# Mutating a helical minibinder against tubulin-specific chaperone A

The target is tubulin-specific chaperone A from Tremellomycetes.

Target sequence: MPDETSQTLRQLKIKTGVVKRLHKEESSYIQEVEDQQKVVEKLKADGADGADIRAAERVLKDSEMMVPRTRRSLEEAFQALEDLVNALGSDESIAGTQEFREAFSQLQQVEVDWKTDGN

Starting binder sequence: MSEEEKEELAQAIEALFRFRFYLKIKRLHAEGKLTEKTAYEAYLKEGRELIARQFEANGVSPSIREKLGREILARLEPIMKEVVAFVLLVS

All structures here are computed models of the binder with its target, and all binding outcomes are predicted from them, not measured.

## Step 1: F19R and Q54K

Predicted affinity is far lower with F19R and Q54K. F19, on binder helix 1, rests against target V85, G89, F100 and F104, while Q54, on helix 2, hydrogen bonds to target E92. The mutant cannot be placed reliably. Putting a charge into that hydrophobic patch is a likely cost, though Q54K may contribute. The starting design remains the parent sequence, the best so far, from which the next variant is made.

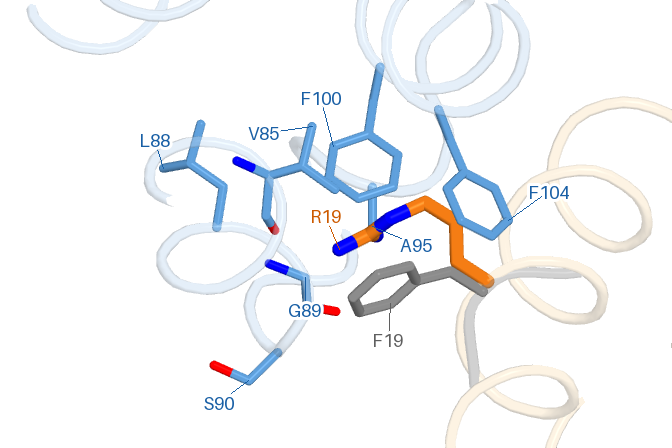
F19R laid onto the parent's pose, with the old side chain gray, the new one orange, and target residues including V85, G89, F100 and F104 blue. Only one of the repeated predictions is pictured each time, with dashes for its possible hydrogen bonds; the discussion ignores those that don't recur across predictions.

## Step 2: F19W and Y22V

F19W with Y22V is predicted to be severely damaging. In the parent sequence, both binder rings touch target F104. Tryptophan may be too bulky for the space F19 fills, and valine may be too short to replace Y22. With no dependable model of the mutant complex, neither idea can be checked.

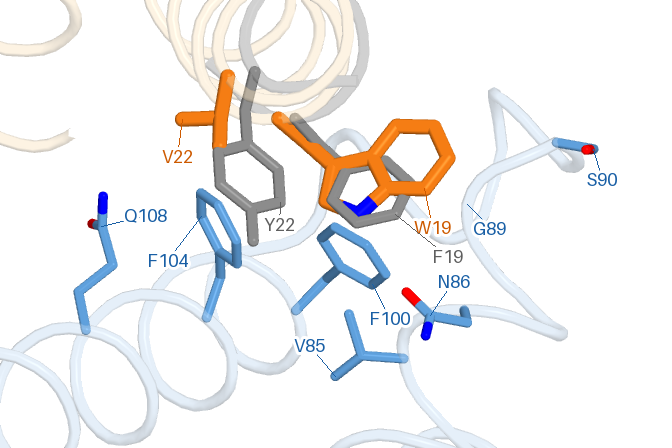
F19W and Y22V near target V85, F100, F104 and Q108.

## Step 3: V90Q

V90Q alone gives a large predicted loss. V90, at the end of binder helix 3, lies against target E111, and the glutamine variant has no convincing binding mode. Glutamate has a nonpolar stem beneath its charged tip, which may suit a compact valine better than a longer, flexible amide.

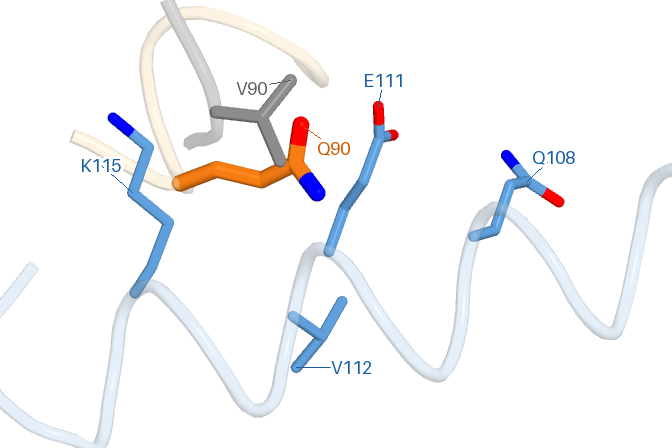
V90Q beside target Q108, E111, V112 and K115.

## Step 4: A15E and L16K

With A15E and L16K, predicted affinity is much lower. On binder helix 1, A15 touches target R101 and L16 nestles against target E92, A95 and G96. On paper, the new charges complement R101 and E92, yet no trustworthy complex emerges. Long charged side chains may cost more to desolvate here than any pairing repays.

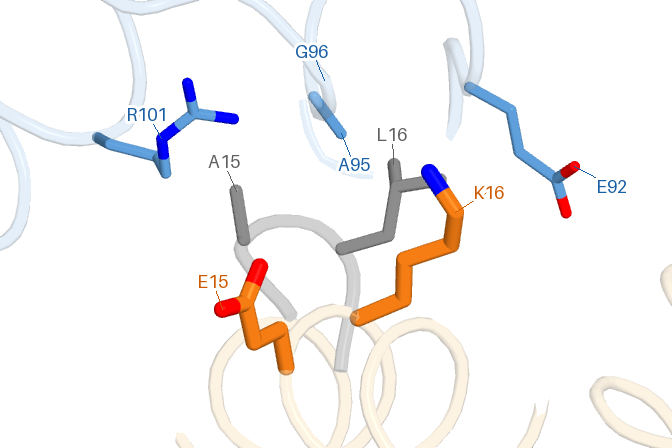
A15E and L16K with target E92, A95, G96 and R101.

## Step 5: L16A and F19W

Combining L16A with F19W brings a heavy predicted loss, and the binder's placement becomes uncertain. Alanine removes most of the side chain that meets target E92, A95 and G96, while tryptophan enlarges the ring facing target F100 and F104. Trimming one position apparently does not compensate for adding bulk a helical turn away.

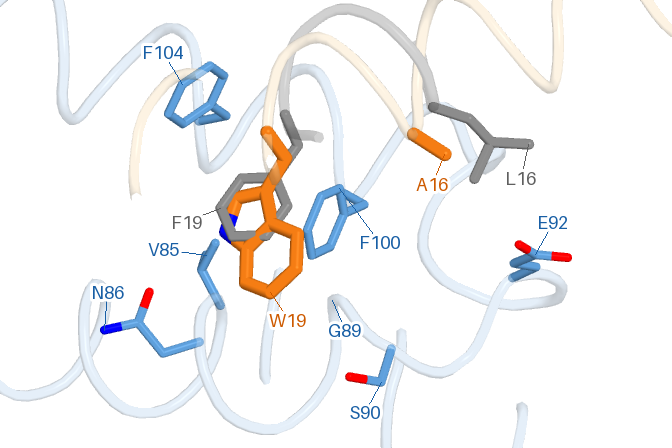
L16A and F19W near target V85, G89, E92, F100 and F104.

## Step 6: R20I and F86Y

R20I with F86Y is predicted to be advantageous, and both mutations enter the parent sequence. On binder helix 3, Y86 keeps the ring's contacts with target Q108 and V112 and now hydrogen bonds to target E111, which phenylalanine only leans on. Position 20, on helix 1, just grazes target E92 before and after. The new hydroxyl is a plausible source of the gain, but neither mutation is tested alone.

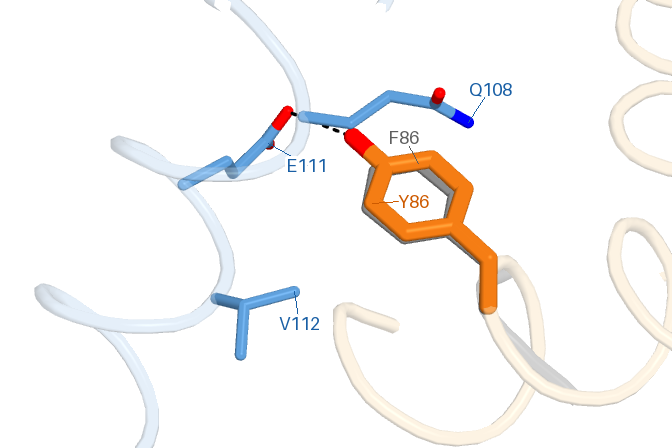
F86Y beside target Q108, E111 and V112.

## Step 7: Y86M and L89Q

Y86M and L89Q leave predicted affinity far lower, with no reliable bound arrangement. Methionine cannot reproduce the tyrosine's hydrogen bond to target E111, and glutamine puts a polar group where binder L89 meets target V112. Either could loosen helix 3 from the target.

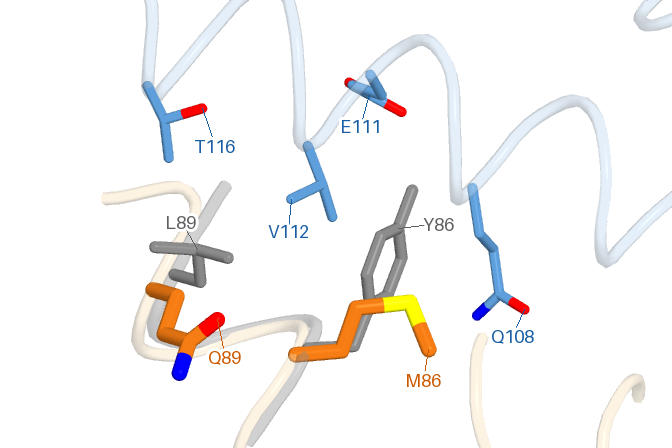
Y86M and L89Q laid onto the parent's pose, with target Q108, E111, V112 and T116.

## Step 8: A15N and Y86H

A15N and Y86H yield a predicted gain, and both are carried forward. Binder N15 retains alanine's contact with target R101 and also reaches target G96, hydrogen bonding to its backbone. Glycine has no side chain to shield that backbone from a short amide. Binder H86 loses contact with target V112 but still touches Q108 and hydrogen bonds to E111. The added bond at N15 may explain the gain, though the credit cannot be divided.

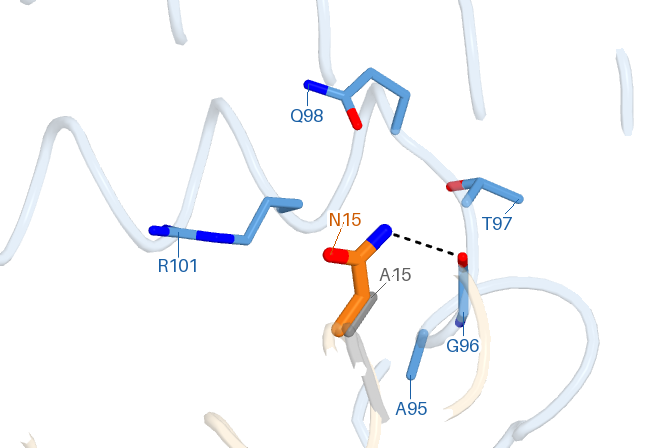
A15N with target A95, G96, T97, Q98 and R101.

## Step 9: Y22F

Y22F is predicted to be strongly damaging, and the complex no longer models convincingly. Binder Y22 sits against target F104, and phenylalanine keeps the ring while removing only the hydroxyl. That hydroxyl shows no hydrogen bond to the target in the parent sequence, so the contacts do not explain the loss.

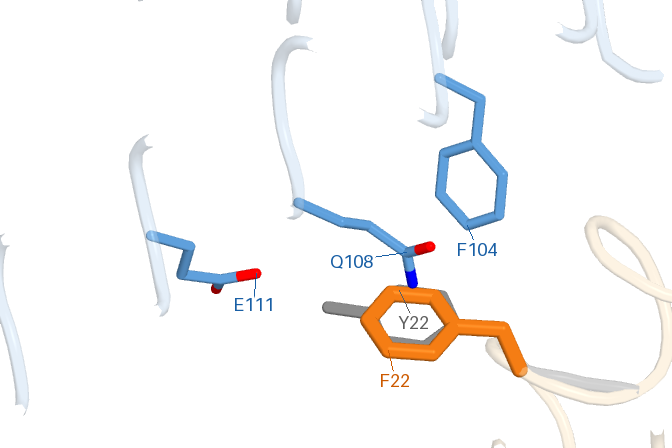
Y22F laid onto the parent's pose, near target F104, Q108 and E111.

## Step 10: R18Y and L50F

For R18Y with L50F, predicted affinity is much lower. Binder R18 lies against target R101 despite their shared positive charge, and L50, on helix 2, only brushes target E92. The mutant binds in a different pose, where neither new ring holds a consistent contact. Any relief of charge repulsion is apparently outweighed.

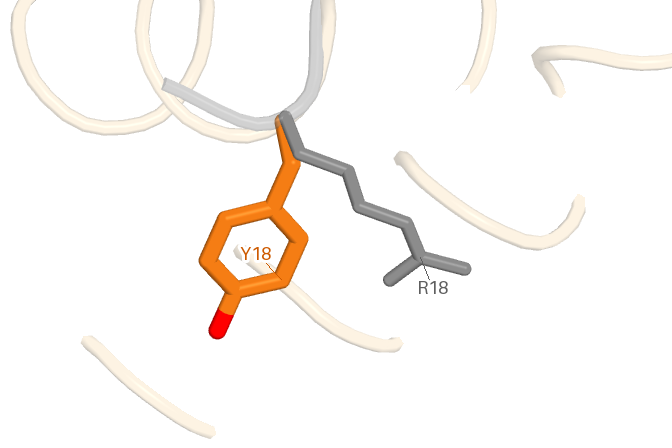
R18Y with the old binder laid onto the new pose, and no target residue close enough to draw.

## Step 11: L16F and R18T

L16F with R18T gives a predicted loss. Binder F16 still meets target E92 and A95 but loses G96. Binder T18 removes the like-charge pairing and touches target R101 and F104, while binder N15 gains a hydrogen bond to R101. Those changes look helpful, so a poorer fit at position 16 is a reasonable suspect, although the pair does not isolate it.

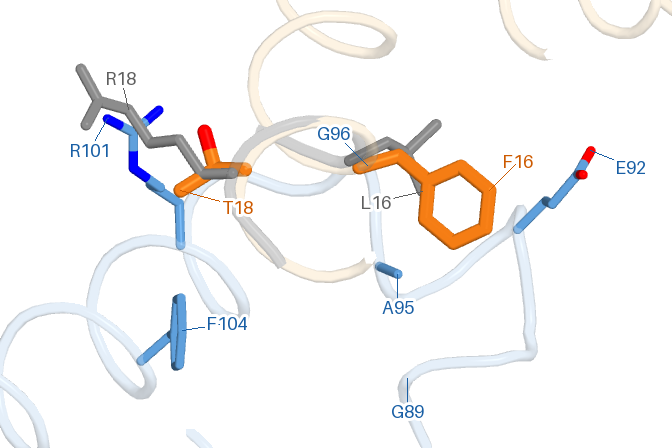
L16F and R18T near target E92, A95, G96, R101 and F104.

## Step 12: F19P

F19P makes predicted affinity far lower. Proline keeps target F100 and F104 but no longer reaches V85 or G89, and binder N15 and I16's predecessor L16 both let go of target G96. New contacts do not compensate: binder Y22 hydrogen bonds to target E111, binder L23 touches target N86, and binder K26 forms a salt bridge with target E82. Proline probably underfills the hydrophobic patch and, lacking a backbone NH, may distort helix 1.

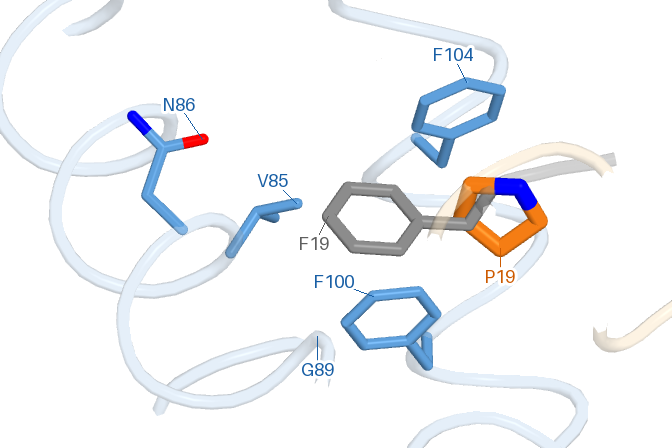
F19P with target V85, N86, G89, F100 and F104.

## Step 13: Y22W and R53W

Y22W together with R53W is predicted to be highly damaging, leaving no credible docked structure. R53, on binder helix 2, forms a salt bridge with target E92 that tryptophan cannot make. The larger ring at binder position 22 may also sit poorly against target F104.

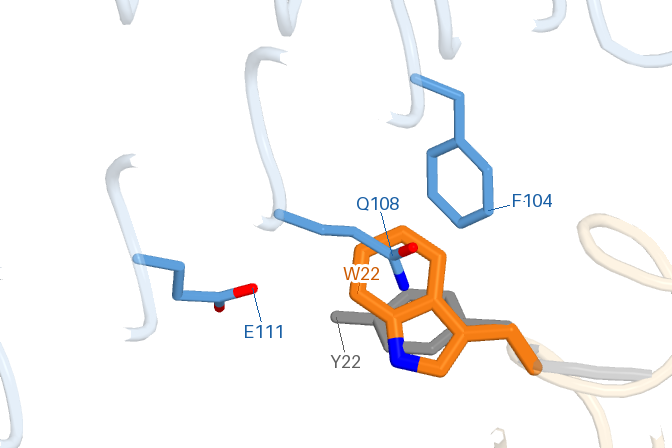
Y22W laid onto the parent's pose, beside target F104, Q108 and E111.

## Step 14: R18E and R53Y

R18E and R53Y produce a large predicted loss, with the binding mode unresolved. Glutamate could in principle turn repulsion from target R101 into attraction, but tyrosine gives up the salt bridge to target E92. Losing binder R53 is common to this step and the previous one, which suggests that it matters without proving it.

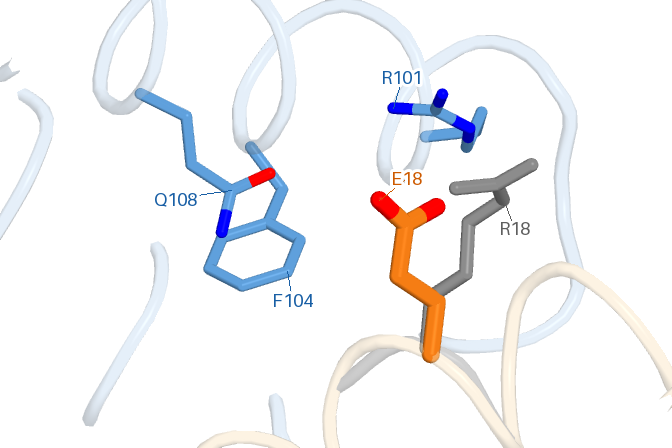
R18E laid onto the parent's pose, with target R101, F104 and Q108.

## Step 15: N15E and L16F

Predicted affinity is much lower for N15E with L16F. Binder E15 touches target R101 without forming a salt bridge, and the hydrogen bond to the G96 backbone is gone. Binder F16 retains only target A95. Binder R18 also leaves R101, while binder K26 gains a salt bridge to target E82. A weaker grip around target G96 is the likely problem.

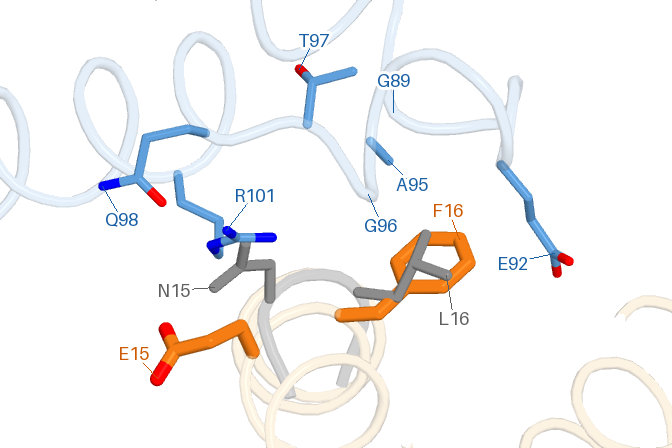
N15E and L16F near target E92, A95, G96 and R101.

## Step 16: F19R and L50K

F19R paired with L50K is predicted to be very damaging, and no well-defined complex results. Lysine at binder position 50 might have paired with target E92, which leucine only skims. As in step 1, however, arginine replaces the ring covering target V85, G89, F100 and F104, and that mismatch probably dominates.

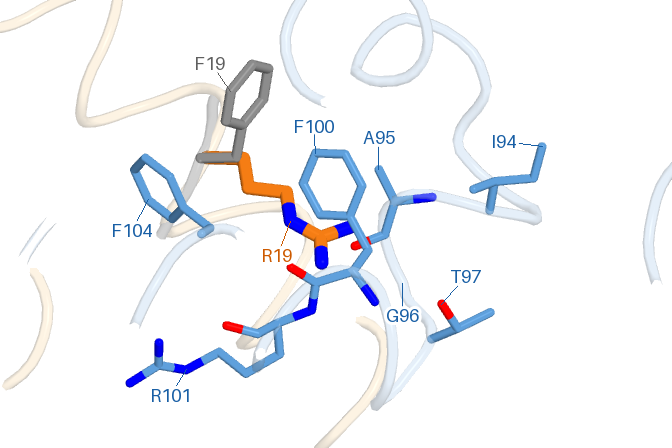
F19R laid onto the parent's pose, near target A95, G96, F100, R101 and F104.

## Step 17: H86W and L89W

H86W and L89W cause a steep predicted loss. In the parent sequence, binder H86 touches target Q108 and hydrogen bonds to E111, while binder L89 rests on target V112. Two tryptophans a turn apart may overcrowd this face of helix 3, but the mutant model is too uncertain to show it.

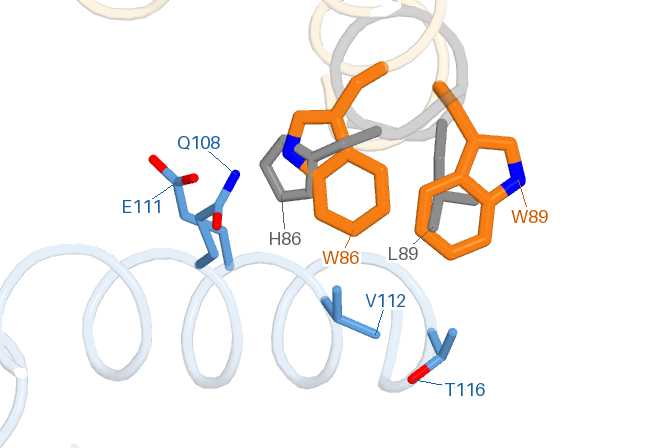
H86W and L89W with target Q108, E111, V112 and T116.

## Step 18: L16I

With L16I, predicted affinity is higher, and the mutation is kept. Isoleucine meets the same target residues as leucine, namely E92, A95 and G96, so the contacts alone do not explain the gain. Branching closer to the backbone may fit this surface more snugly at the same size and hydrophobicity.

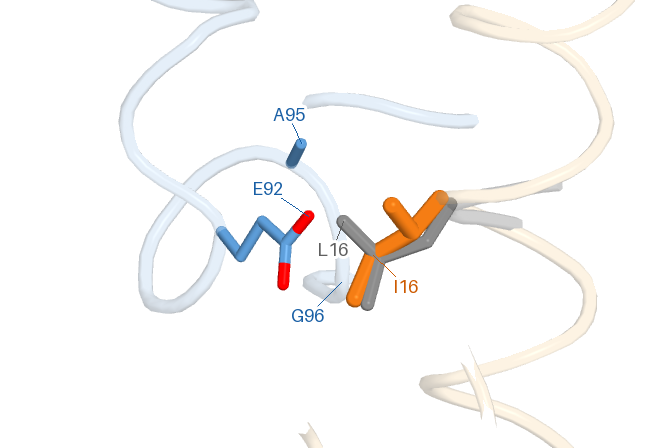
L16I beside target E92, A95 and G96.

## What this target wants from a binder

The best design is the step 18 variant, carrying A15N, L16I, R20I and F86H relative to the start. Its predicted affinity is far higher than that of the starting design, and its interface is modelled with confidence.

Final binder sequence: MSEEEKEELAQAIENIFRFIFYLKIKRLHAEGKLTEKTAYEAYLKEGRELIARQFEANGVSPSIREKLGREILARLEPIMKEVVAHVLLVS

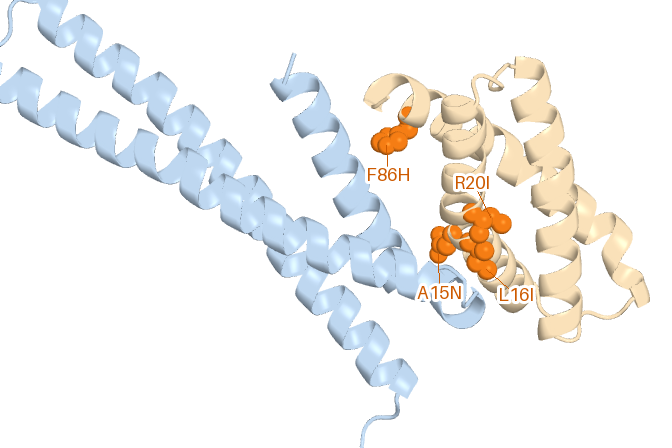
The whole final complex, with the target pale blue, the binder pale orange and side chains that differ from the start as orange spheres.

On binder helix 1, the predictions favor phenylalanine at 19 for the hydrophobic patch of target V85, G89, F100 and F104, with tyrosine at 22 also against F104. Around target G96, they favor a medium aliphatic residue at 16, preferably isoleucine, and a short neutral amide at 15 that can hydrogen bond to the target backbone.

On helix 2, the favored design holds target E92 through a salt bridge from R53 and a hydrogen bond from Q54. On helix 3, it uses a modest ring at 86 that can hydrogen bond to target E111, with aliphatic L89 and V90 against target V112. The backbone of binder S91 hydrogen bonds to target K115.

Single mutations support the preferences at binder positions 16, 19, 22 and 90, while the rest depend on paired mutations and modelled contacts. The predictions argue against proline or charge at 19, charge at 15 and 16, bulkier rings at established contacts, glutamine at 89 or 90, and removing the Y22 hydroxyl. They also discourage relying on charge matching alone: binder R18 remains beside target R101 in the best design, and every variant that replaces it has lower predicted affinity.